# Side-chain swaps in an antibody against an XRE family regulator

The target was an XRE family transcriptional regulator from Oceanospirillales, possibly a single domain of it: MDSLSKRFGRRVKEVRCSLNITQEQLADMADIDRGHMGHIERGTKCPSLNKVEQIAKALNVQEHMLMRD

The starting antibody Fv, numbered sequentially along each chain: VH: QVQLPESGPRLVKPSETLSLTCSVSGESVSNSDYQWTWIRQHPGKGLEWIGNILSSGITYYSPSLKTRLTISIDTSKNQFYLRLNSATAADTAVYYCARDRLMSDDPDNPHNGMDVWGQGTTVTVSS VL: DIVMTQSPLSLPVTPGEPASISCRSSQSVLSSNGRNFLDWYLQKPGQSPQLLIYLASNRFSGVPDRFSGSGSGTYFTLKISRVEAEDVGVYYCMQNLLLPYTFGQGTKVEIK

In silico complex, binder last:
Amino acid sequence: MDSLSKRFGRRVKEVRCSLNITQEQLADMADIDRGHMGHIERGTKCPSLNKVEQIAKALNVQEHMLMRD
Amino acid sequence: QVQLPESGPRLVKPSETLSLTCSVSGESVSNSDYQWTWIRQHPGKGLEWIGNILSSGITYYSPSLKTRLTISIDTSKNQFYLRLNSATAADTAVYYCARDRLMSDDPDNPHNGMDVWGQGTTVTVSS
Amino acid sequence: DIVMTQSPLSLPVTPGEPASISCRSSQSVLSSNGRNFLDWYLQKPGQSPQLLIYLASNRFSGVPDRFSGSGSGTYFTLKISRVEAEDVGVYYCMQNLLLPYTFGQGTKVEIK
Repeated sequence: MDSLSKRFGRRVKEVRCSLNITQEQLADMADIDRGHMGHIERGTKCPSLNKVEQIAKALNVQEHMLMRD
Repeated sequence: QVQLPESGPRLVKPSETLSLTCSVSGESVSNSDYQWTWIRQHPGKGLEWIGNILSSGITYYSPSLKTRLTISIDTSKNQFYLRLNSATAADTAVYYCARDRLMSDDPDNPHNGMDVWGQGTTVTVSS
Repeated sequence: DIVMTQSPLSLPVTPGEPASISCRSSQSVLSSNGRNFLDWYLQKPGQSPQLLIYLASNRFSGVPDRFSGSGSGTYFTLKISRVEAEDVGVYYCMQNLLLPYTFGQGTKVEIK
């Protein structure tokens, strides 16, 4: 069972790749440091609730869909 | 080998719901490298994208079908589904499911595209 | 929607000769990461479509090297250096940069 941080990072990557958005592009769209975005996707850092909201808005999905197992 | 057979009723009456199943074998629908796709082909015509689904249940639909369309996924059965409400004769087509490779982050090893297709199932909408 | 336009729509060929199919998009399919989100598919008679070329120029696994793809932005070409009888069917270009994904009308390649 993956941690919530790893699950979130995996779902973020899946959605952006389905939209053909690079990790760099998503970082820019969500106004998140590019290095920090990499840590979020790998699940090595836990994003704040504000960062979760920024990413979900950039991807045009609801936050809870990015946390599903 | 990965296989994606489509199944469902071959004849649908107008106004009823067109329902199809794609049964995936040789690959998990939960694999994060892929999304799952429905495509159709009208008689004597070209290919039309219907929609995609991720294992999470996130969907993207063709705008022309969106109001009547539901795509869903059941990871425990390793299947994904197409429902098209209020069928008309214009929905008569061969329906395909496909495995679609998500964009690679690796610039030196890029991949993309629908690399495995089902055999197709013909659905006729007629009274 | 991005409109994909193929030419020609019908292409009679003699085995052993080259063939060329073009595909134009109504707007660029070149992403900011430098990739052209343009695939080529072949649908042989009575079969499902199969992937030939992805990202404009990459041959899919098992596709013979007589097939090549080129182009960028809004204009793309699929070439068959020496057509074989098994190459007959309908060829489709498809863009998958932006939703909805859209296909060209198809090019029917047949032996004359």

Every structure and binding outcome here came from computation rather than experiment.

## Candidate 1

The first candidate combined VH Ser56Gly/Tyr60Ala with VL Leu97Trp. VH Ser56 had touched the target's Arg11 and made a backbone hydrogen bond to Arg68, VH Tyr60 had rested on Leu19, and VL Leu97 had grazed it. Predicted binding fell sharply. No reliable pose emerged, and no single swap could be blamed.

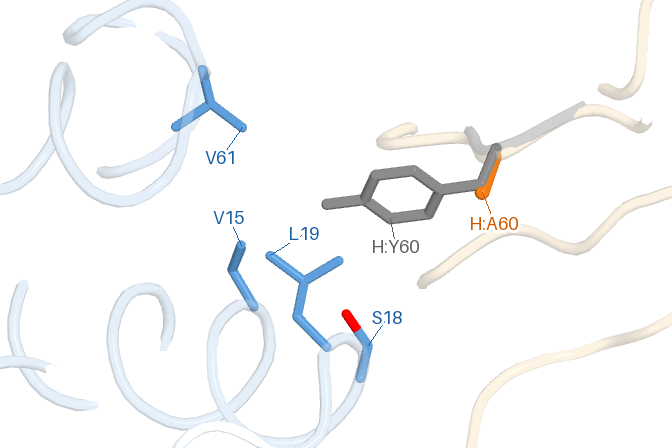
VH Tyr60Ala overlaid on the earlier pose near Ser18 and Leu19, with the old side chain gray, the new one orange and target residues blue. Dashes in these pictures mark polar contacts in a single prediction; the text goes by what most predictions agree on, which may be fewer bonds.

## Candidate 2

VH Asp105Tyr replaced a carboxylate that formed salt bridges with the target's Lys13 and Arg16, despite sitting near Glu41. Judged against the incumbent, it diminished predicted binding. The tyrosine lay against Cys17 and Thr22, and VL Leu97 gained a backbone hydrogen bond to Asn20, but VH Met103 lost Cys17, Asn20 and Ile21. The ring apparently could not repay the lost charge pairing and packing.

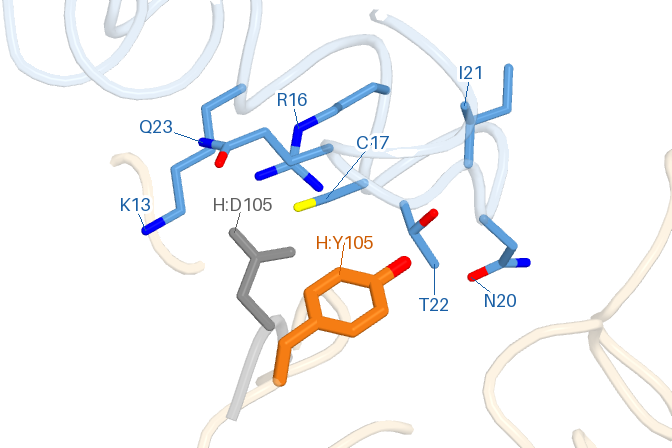
VH Asp105Tyr with the target's Lys13, Arg16, Cys17 and Thr22.

## Candidate 3

Next came VH Ser56Tyr/Asp105Tyr with VL Asn33Gln. The old residues had met the target at Arg11 and Arg68, Lys13 and Arg16, and Thr22, respectively. In the model, the trio seemed to hurt binding badly. The pose was uncertain, and although VH Asp105Tyr had been unfavorable alone, its share here was unclear.

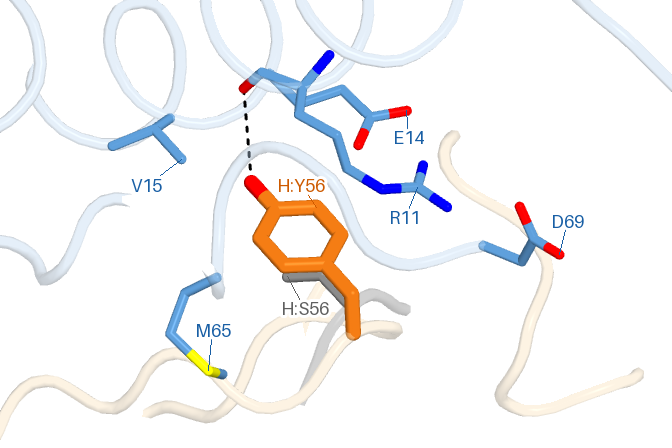
VH Ser56Tyr with the target's Arg11, Glu14, Val15 and Met65.

## Candidate 4

VH Ser56Asp put a negative charge on the residue touching the target's Arg11 and Arg68. The predicted consequence was greatly weakened binding. With no trustworthy pose, one could only infer that nearby Glu14 and greasy Val15 made poor company for a carboxylate.

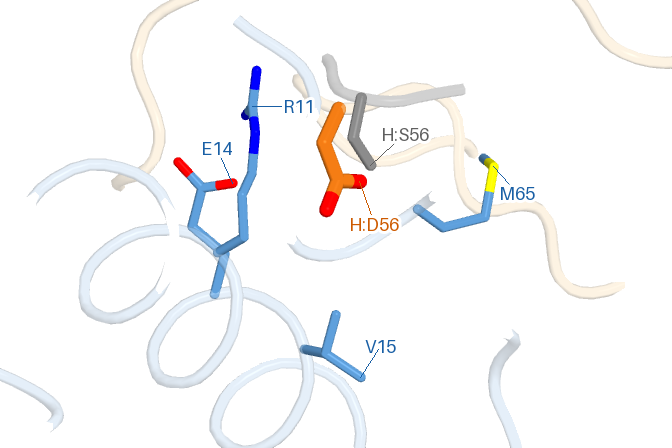
VH Ser56Asp overlaid on the earlier pose near Arg11, Glu14 and Val15.

## Candidate 5

VH Ser56Asn tried a neutral amide at the same contact with Arg11 and Arg68. The computed change in binding was a large decrease. Again the pose was unresolved, suggesting that charge alone had not been aspartate's problem. Both side chains are short and polar, and branch close to the backbone.

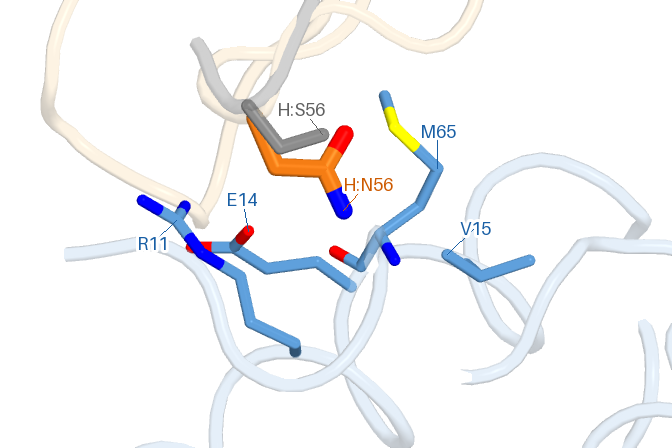
VH Ser56Asn overlaid on the earlier pose near Arg11, Glu14 and Val15.

## Candidate 6

This candidate joined VH Ser55Thr/Asp105Val to VL Ser32Ala. VH Ser55 had brushed the target's Arg11 and Glu14, VH Asp105 had paired with Lys13 and Arg16, and VL Ser32 had hydrogen-bonded to Gln25. Against the incumbent, predicted binding was much diminished. No dependable pose was found. Removing two polar anchors may have mattered, but the swaps could not be separated.

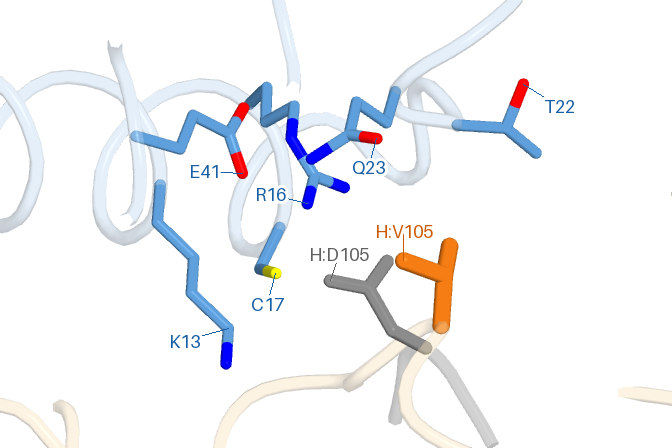
VH Asp105Val with the target's Lys13, Arg16 and Glu41.

## Candidate 7

VH Asp105Asn kept the shape of the residue bridging to Lys13 and Arg16 while removing its charge. It appeared to hurt modelled binding severely. The complex had no convincing pose. Together with the tyrosine result, this suggested that the negative charge was worth having, even near the target's Glu41.

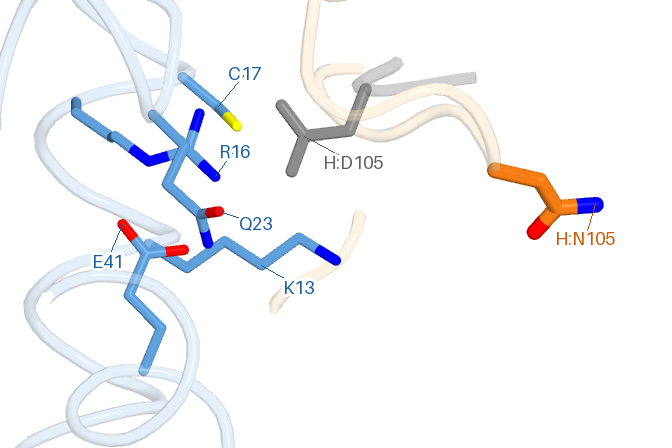
VH Asp105Asn overlaid on the earlier pose near Lys13, Arg16 and Glu41.

## Candidate 8

VL Asn96His changed a CDR-L3 residue with a backbone hydrogen bond to the target's Asn20. The consequence was stronger predicted binding, and this became the incumbent. Histidine kept the same bond, so the contacts did not explain the gain.

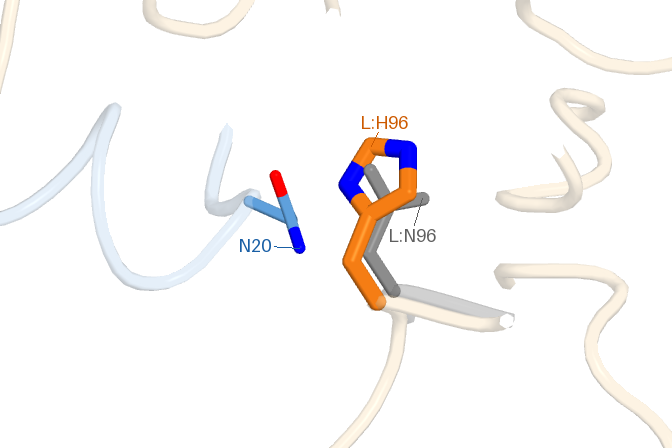
VL Asn96His beside the target's Asn20.

## Candidate 9

VH Arg101Pro arrived with VL Asn33Asp/Leu99Gln. Only VL Asn33 had steadily touched the target, at Thr22. Predicted binding increased, and all three swaps were carried forward.

VL Asp33 stayed on Thr22, VL Gln99 grazed Ser18, and VH Pro101 made no lasting contact. Elsewhere, VH Ser55 gained backbone and side-chain hydrogen bonds to Glu14, and VL Leu97 gained a backbone bond to Asn20, while VH Asp105 lost its bridge to Lys13. The loops may have settled more favorably, though no individual swap could take the credit.

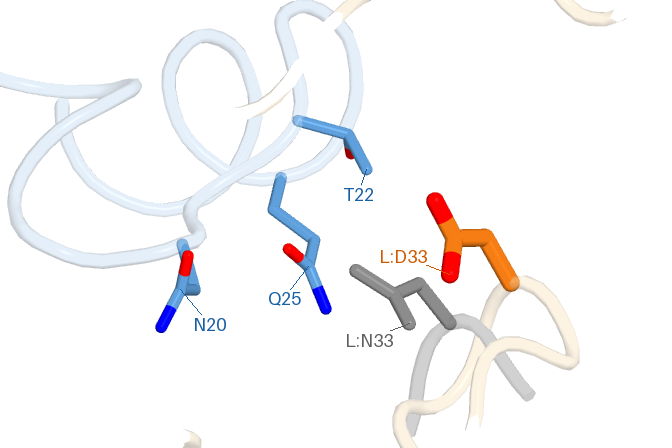
VL Asn33Asp with the target's Asn20, Thr22 and Gln25.

## Candidate 10

VH Tyr60Asn removed the ring lying on the target's Leu19. Compared with the incumbent, it greatly diminished predicted binding. Asparagine only skimmed Ser18 and Leu19. VL Tyr101 gained a hydrogen bond to the Ser18 backbone, but VH Ser55 lost bonds to Arg11 and Glu14, and VL Leu97 lost its bond to Asn20. A small amide was probably poor cover for an exposed leucine.

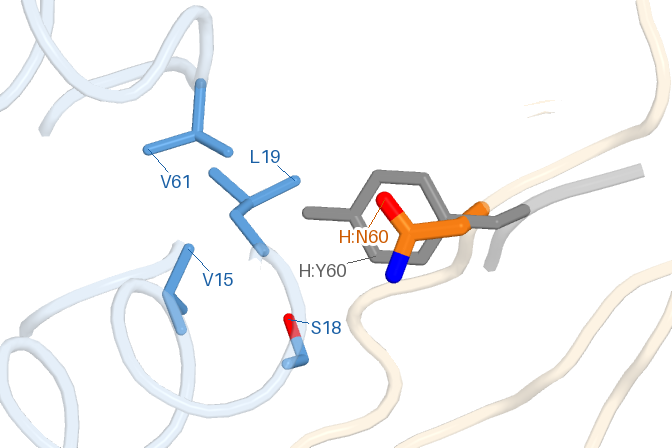
VH Tyr60Asn with the target's Val15, Ser18, Leu19 and Val61.

## Candidate 11

VH Leu54Ala trimmed a side chain spanning the target's Glu14, Val15 and Ser18. The swap seemed to hurt computed binding heavily. Alanine reached only Glu14, and a new hydrogen bond from VH Ser56 to Glu14 did not compensate. Leucine's bulk probably filled the space against this helix.

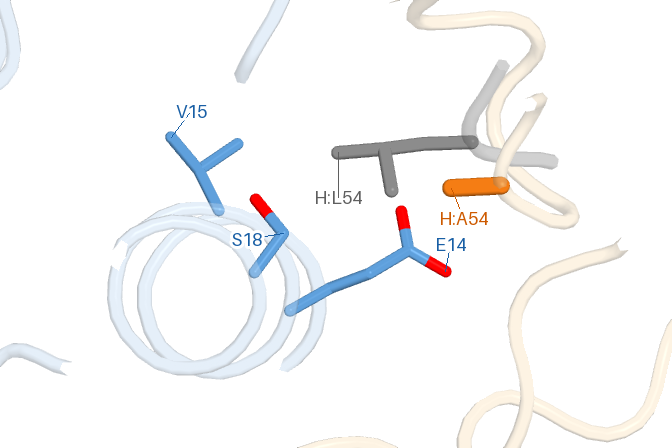
VH Leu54Ala with the target's Glu14, Val15 and Ser18.

## Candidate 12

VH Ser56Met returned to the serine that touched Arg11 and bonded through its backbone to Arg68. The predicted consequence was greatly strengthened binding, making this the incumbent.

Methionine lay across Arg11, Glu14 and Val15, and VH Ile58 gained contact with Val61. The Arg68 bond went, as did one from VH Ser55 to Arg11. A flexible, nonpolar chain could plausibly cover the valine and the carbon stems of its charged neighbors in a way aspartate and asparagine could not, although those had been tried on the starting design.

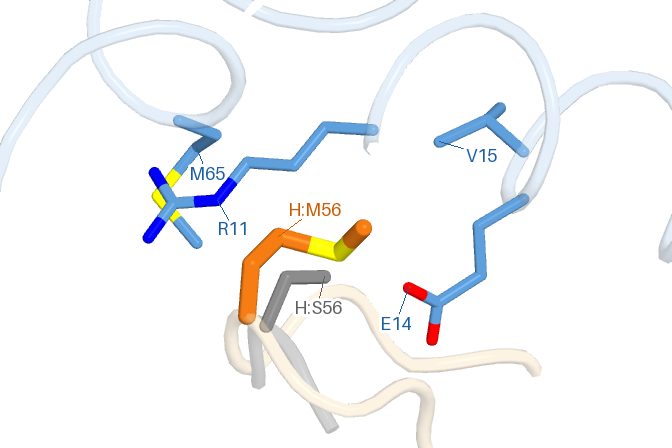
VH Ser56Met with the target's Arg11, Glu14, Val15 and Met65.

## Candidate 13

VH Gly57Ile added a branched side chain where glycine had grazed the target's Met65. The modelled change in binding was a steep decrease. Isoleucine reached Met65 and Arg68, and VH Ser55 gained packing against Arg11. However, VH Met56 lost Arg11, VH Ser32 lost Arg10, and VH Ser55 lost its backbone bond to Glu14. CDR-H2 may have needed glycine's flexibility to position its other residues.

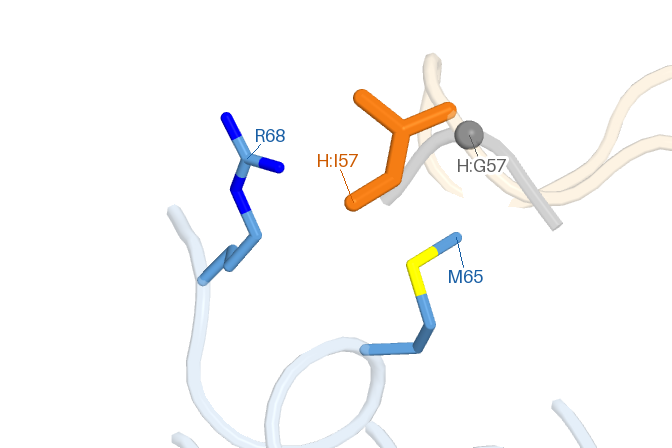
VH Gly57Ile with the target's Met65 and Arg68.

## Candidate 14

VH Leu102Tyr was combined with VL Asp33Ser/Leu97Phe. VH Leu102 had nestled against the target's Glu14, Cys17 and Ser18, VL Asp33 had touched Thr22, and VL Leu97 had made a backbone bond to Asn20. Judged against the incumbent, predicted binding was far poorer. Crowding by two new rings was possible, but without a credible pose this remained a guess.

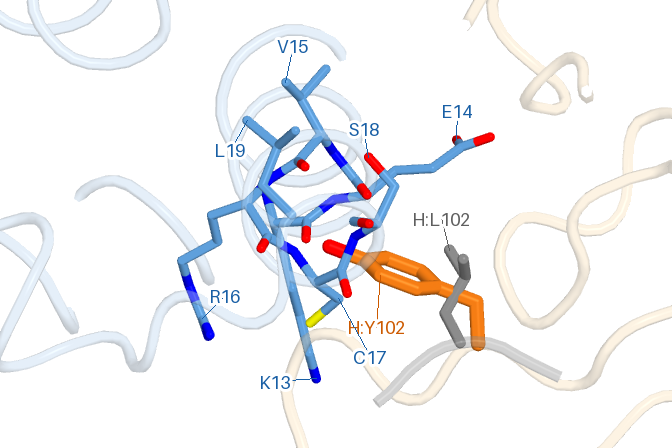
VH Leu102Tyr overlaid on the earlier pose near Glu14, Cys17 and Ser18.

## Candidate 15

VH Ser32Gly removed a small side chain touching the target's Arg10 and Glu14. It seemed roughly binding-neutral in the model, and the incumbent stayed. Glycine kept only a glancing contact with Glu14, suggesting that the serine's packing contributed little.

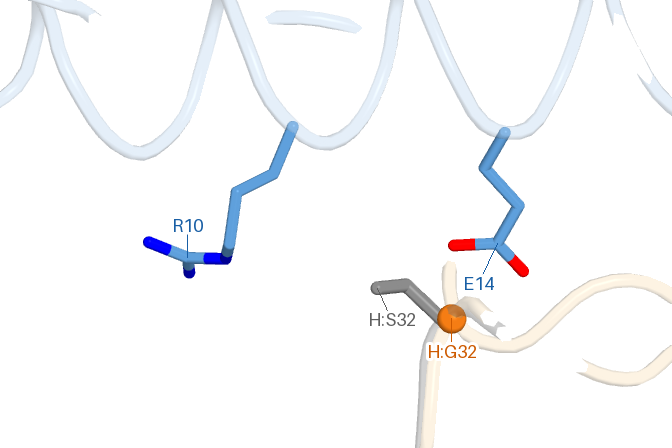
VH Ser32Gly with the target's Arg10 and Glu14.

## Candidate 16

VH Tyr34Asp/Leu54Val came with VL Leu97Phe. VH Tyr34 had brushed the target's Glu14, VH Leu54 had covered Glu14, Val15 and Ser18, and VL Leu97 had bonded to Asn20. The consequence was much weaker predicted binding.

Valine only grazed Ser18, and the other two new residues had no stable contact. VH Ser55 lost both bonds to Glu14, and contacts gained elsewhere with Ser18 and Gln25 did not make up the difference. The lost packing echoed VH Leu54Ala, though any of the three swaps could have contributed.

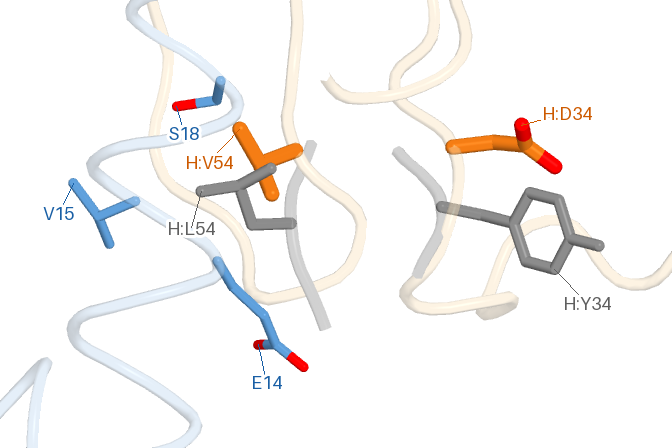
VH Tyr34Asp/Leu54Val with the target's Glu14, Val15 and Ser18.

## Candidate 17

VH Tyr60Glu placed a charge where the ring met the target's Leu19. Predicted binding decreased. Glutamate hardly reached Leu19, and VH Leu54 and VH Ser55 both lost their hold on Glu14, despite new hydrogen bonds from CDR-H2 to Arg11 and Arg68. Like asparagine, it probably lacked the broad nonpolar face this patch favored.

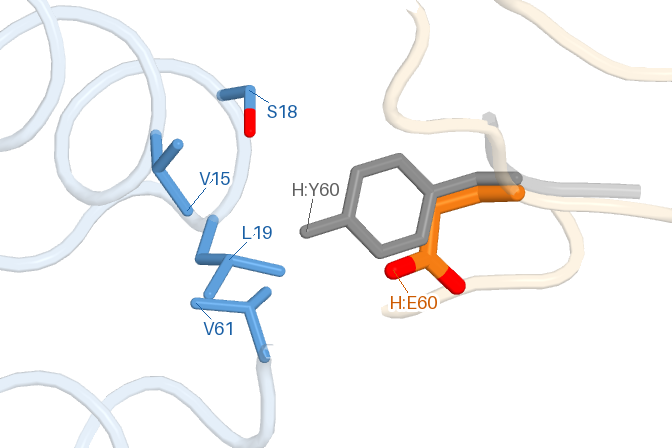
VH Tyr60Glu with the target's Val15, Ser18, Leu19 and Val61.

## Candidate 18

VH Ser32His/Leu54Asn was paired with VL Phe37Ser. VH Ser32 had touched the target's Arg10 and Glu14, VH Leu54 had spanned Glu14, Val15 and Ser18, and VL Phe37 had leaned on Asn20. Relative to the incumbent, computed binding was greatly diminished. No pose could be trusted. Making two hydrophobic contacts polar was a plausible cause, but neither swap was tested alone.

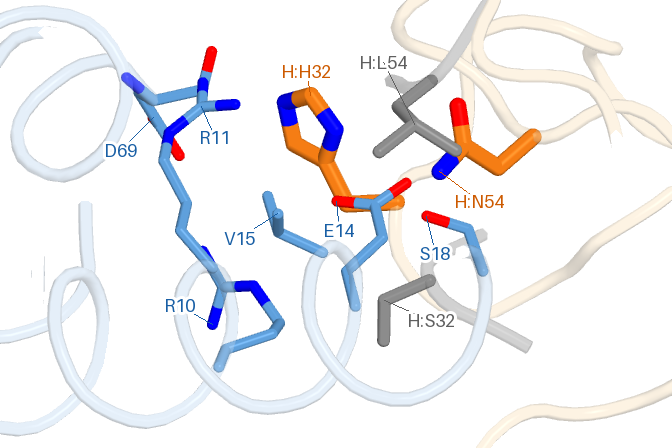
VH Ser32His/Leu54Asn with the target's Arg10, Glu14, Val15 and Ser18.

## What this target wants

Candidate 12 was the best design, carrying VH Ser56Met/Arg101Pro and VL Asn33Asp/Asn96His/Leu99Gln. It had a confidently modelled interface and far better predicted binding than the start.

Its sequence: VH: QVQLPESGPRLVKPSETLSLTCSVSGESVSNSDYQWTWIRQHPGKGLEWIGNILSMGITYYSPSLKTRLTISIDTSKNQFYLRLNSATAADTAVYYCARDPLMSDDPDNPHNGMDVWGQGTTVTVSS VL: DIVMTQSPLSLPVTPGEPASISCRSSQSVLSSDGRNFLDWYLQKPGQSPQLLIYLASNRFSGVPDRFSGSGSGTYFTLKISRVEAEDVGVYYCMQHLLQPYTFGQGTKVEIK

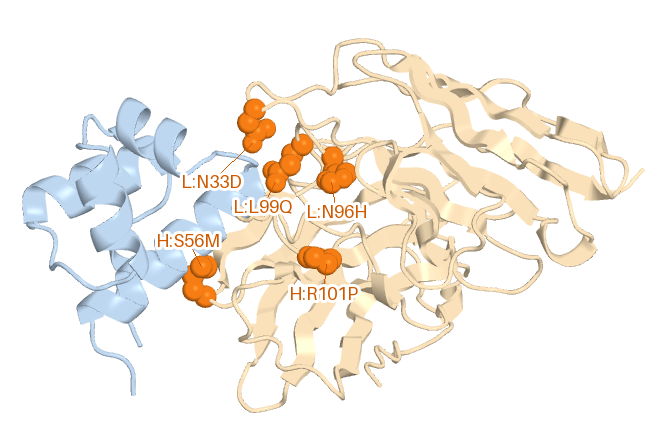
The final complex, with the target pale blue, the binder pale orange and the changed side chains as orange spheres.

The predictions favored nonpolar cover along the target's helix from Arg11 to Leu19: flexible methionine at VH 56, a full-sized leucine at VH 54 and an aromatic ring at VH 60. VH Ile58 extended that cover to Val61 and Met65, while VH Leu102 and VH Met103 packed around Cys17, though none of these three was varied alone.

Among polar contacts, the predictions favored a negative charge at VH 105, facing the target's Arg16. The best design also had hydrogen bonds from VH Ser55 to Glu14, from VL Ser32 to Gln25, and from VL His96 and VL Leu97 to Asn20, which VL Phe37 also touched.

They argued against shrinking VH Leu54, putting aspartate or asparagine at VH 56, adding bulk at VH Gly57, trading the VH Tyr60 ring for a polar chain, or neutralizing VH Asp105. New contacts often failed to pay when neighboring ones were lost.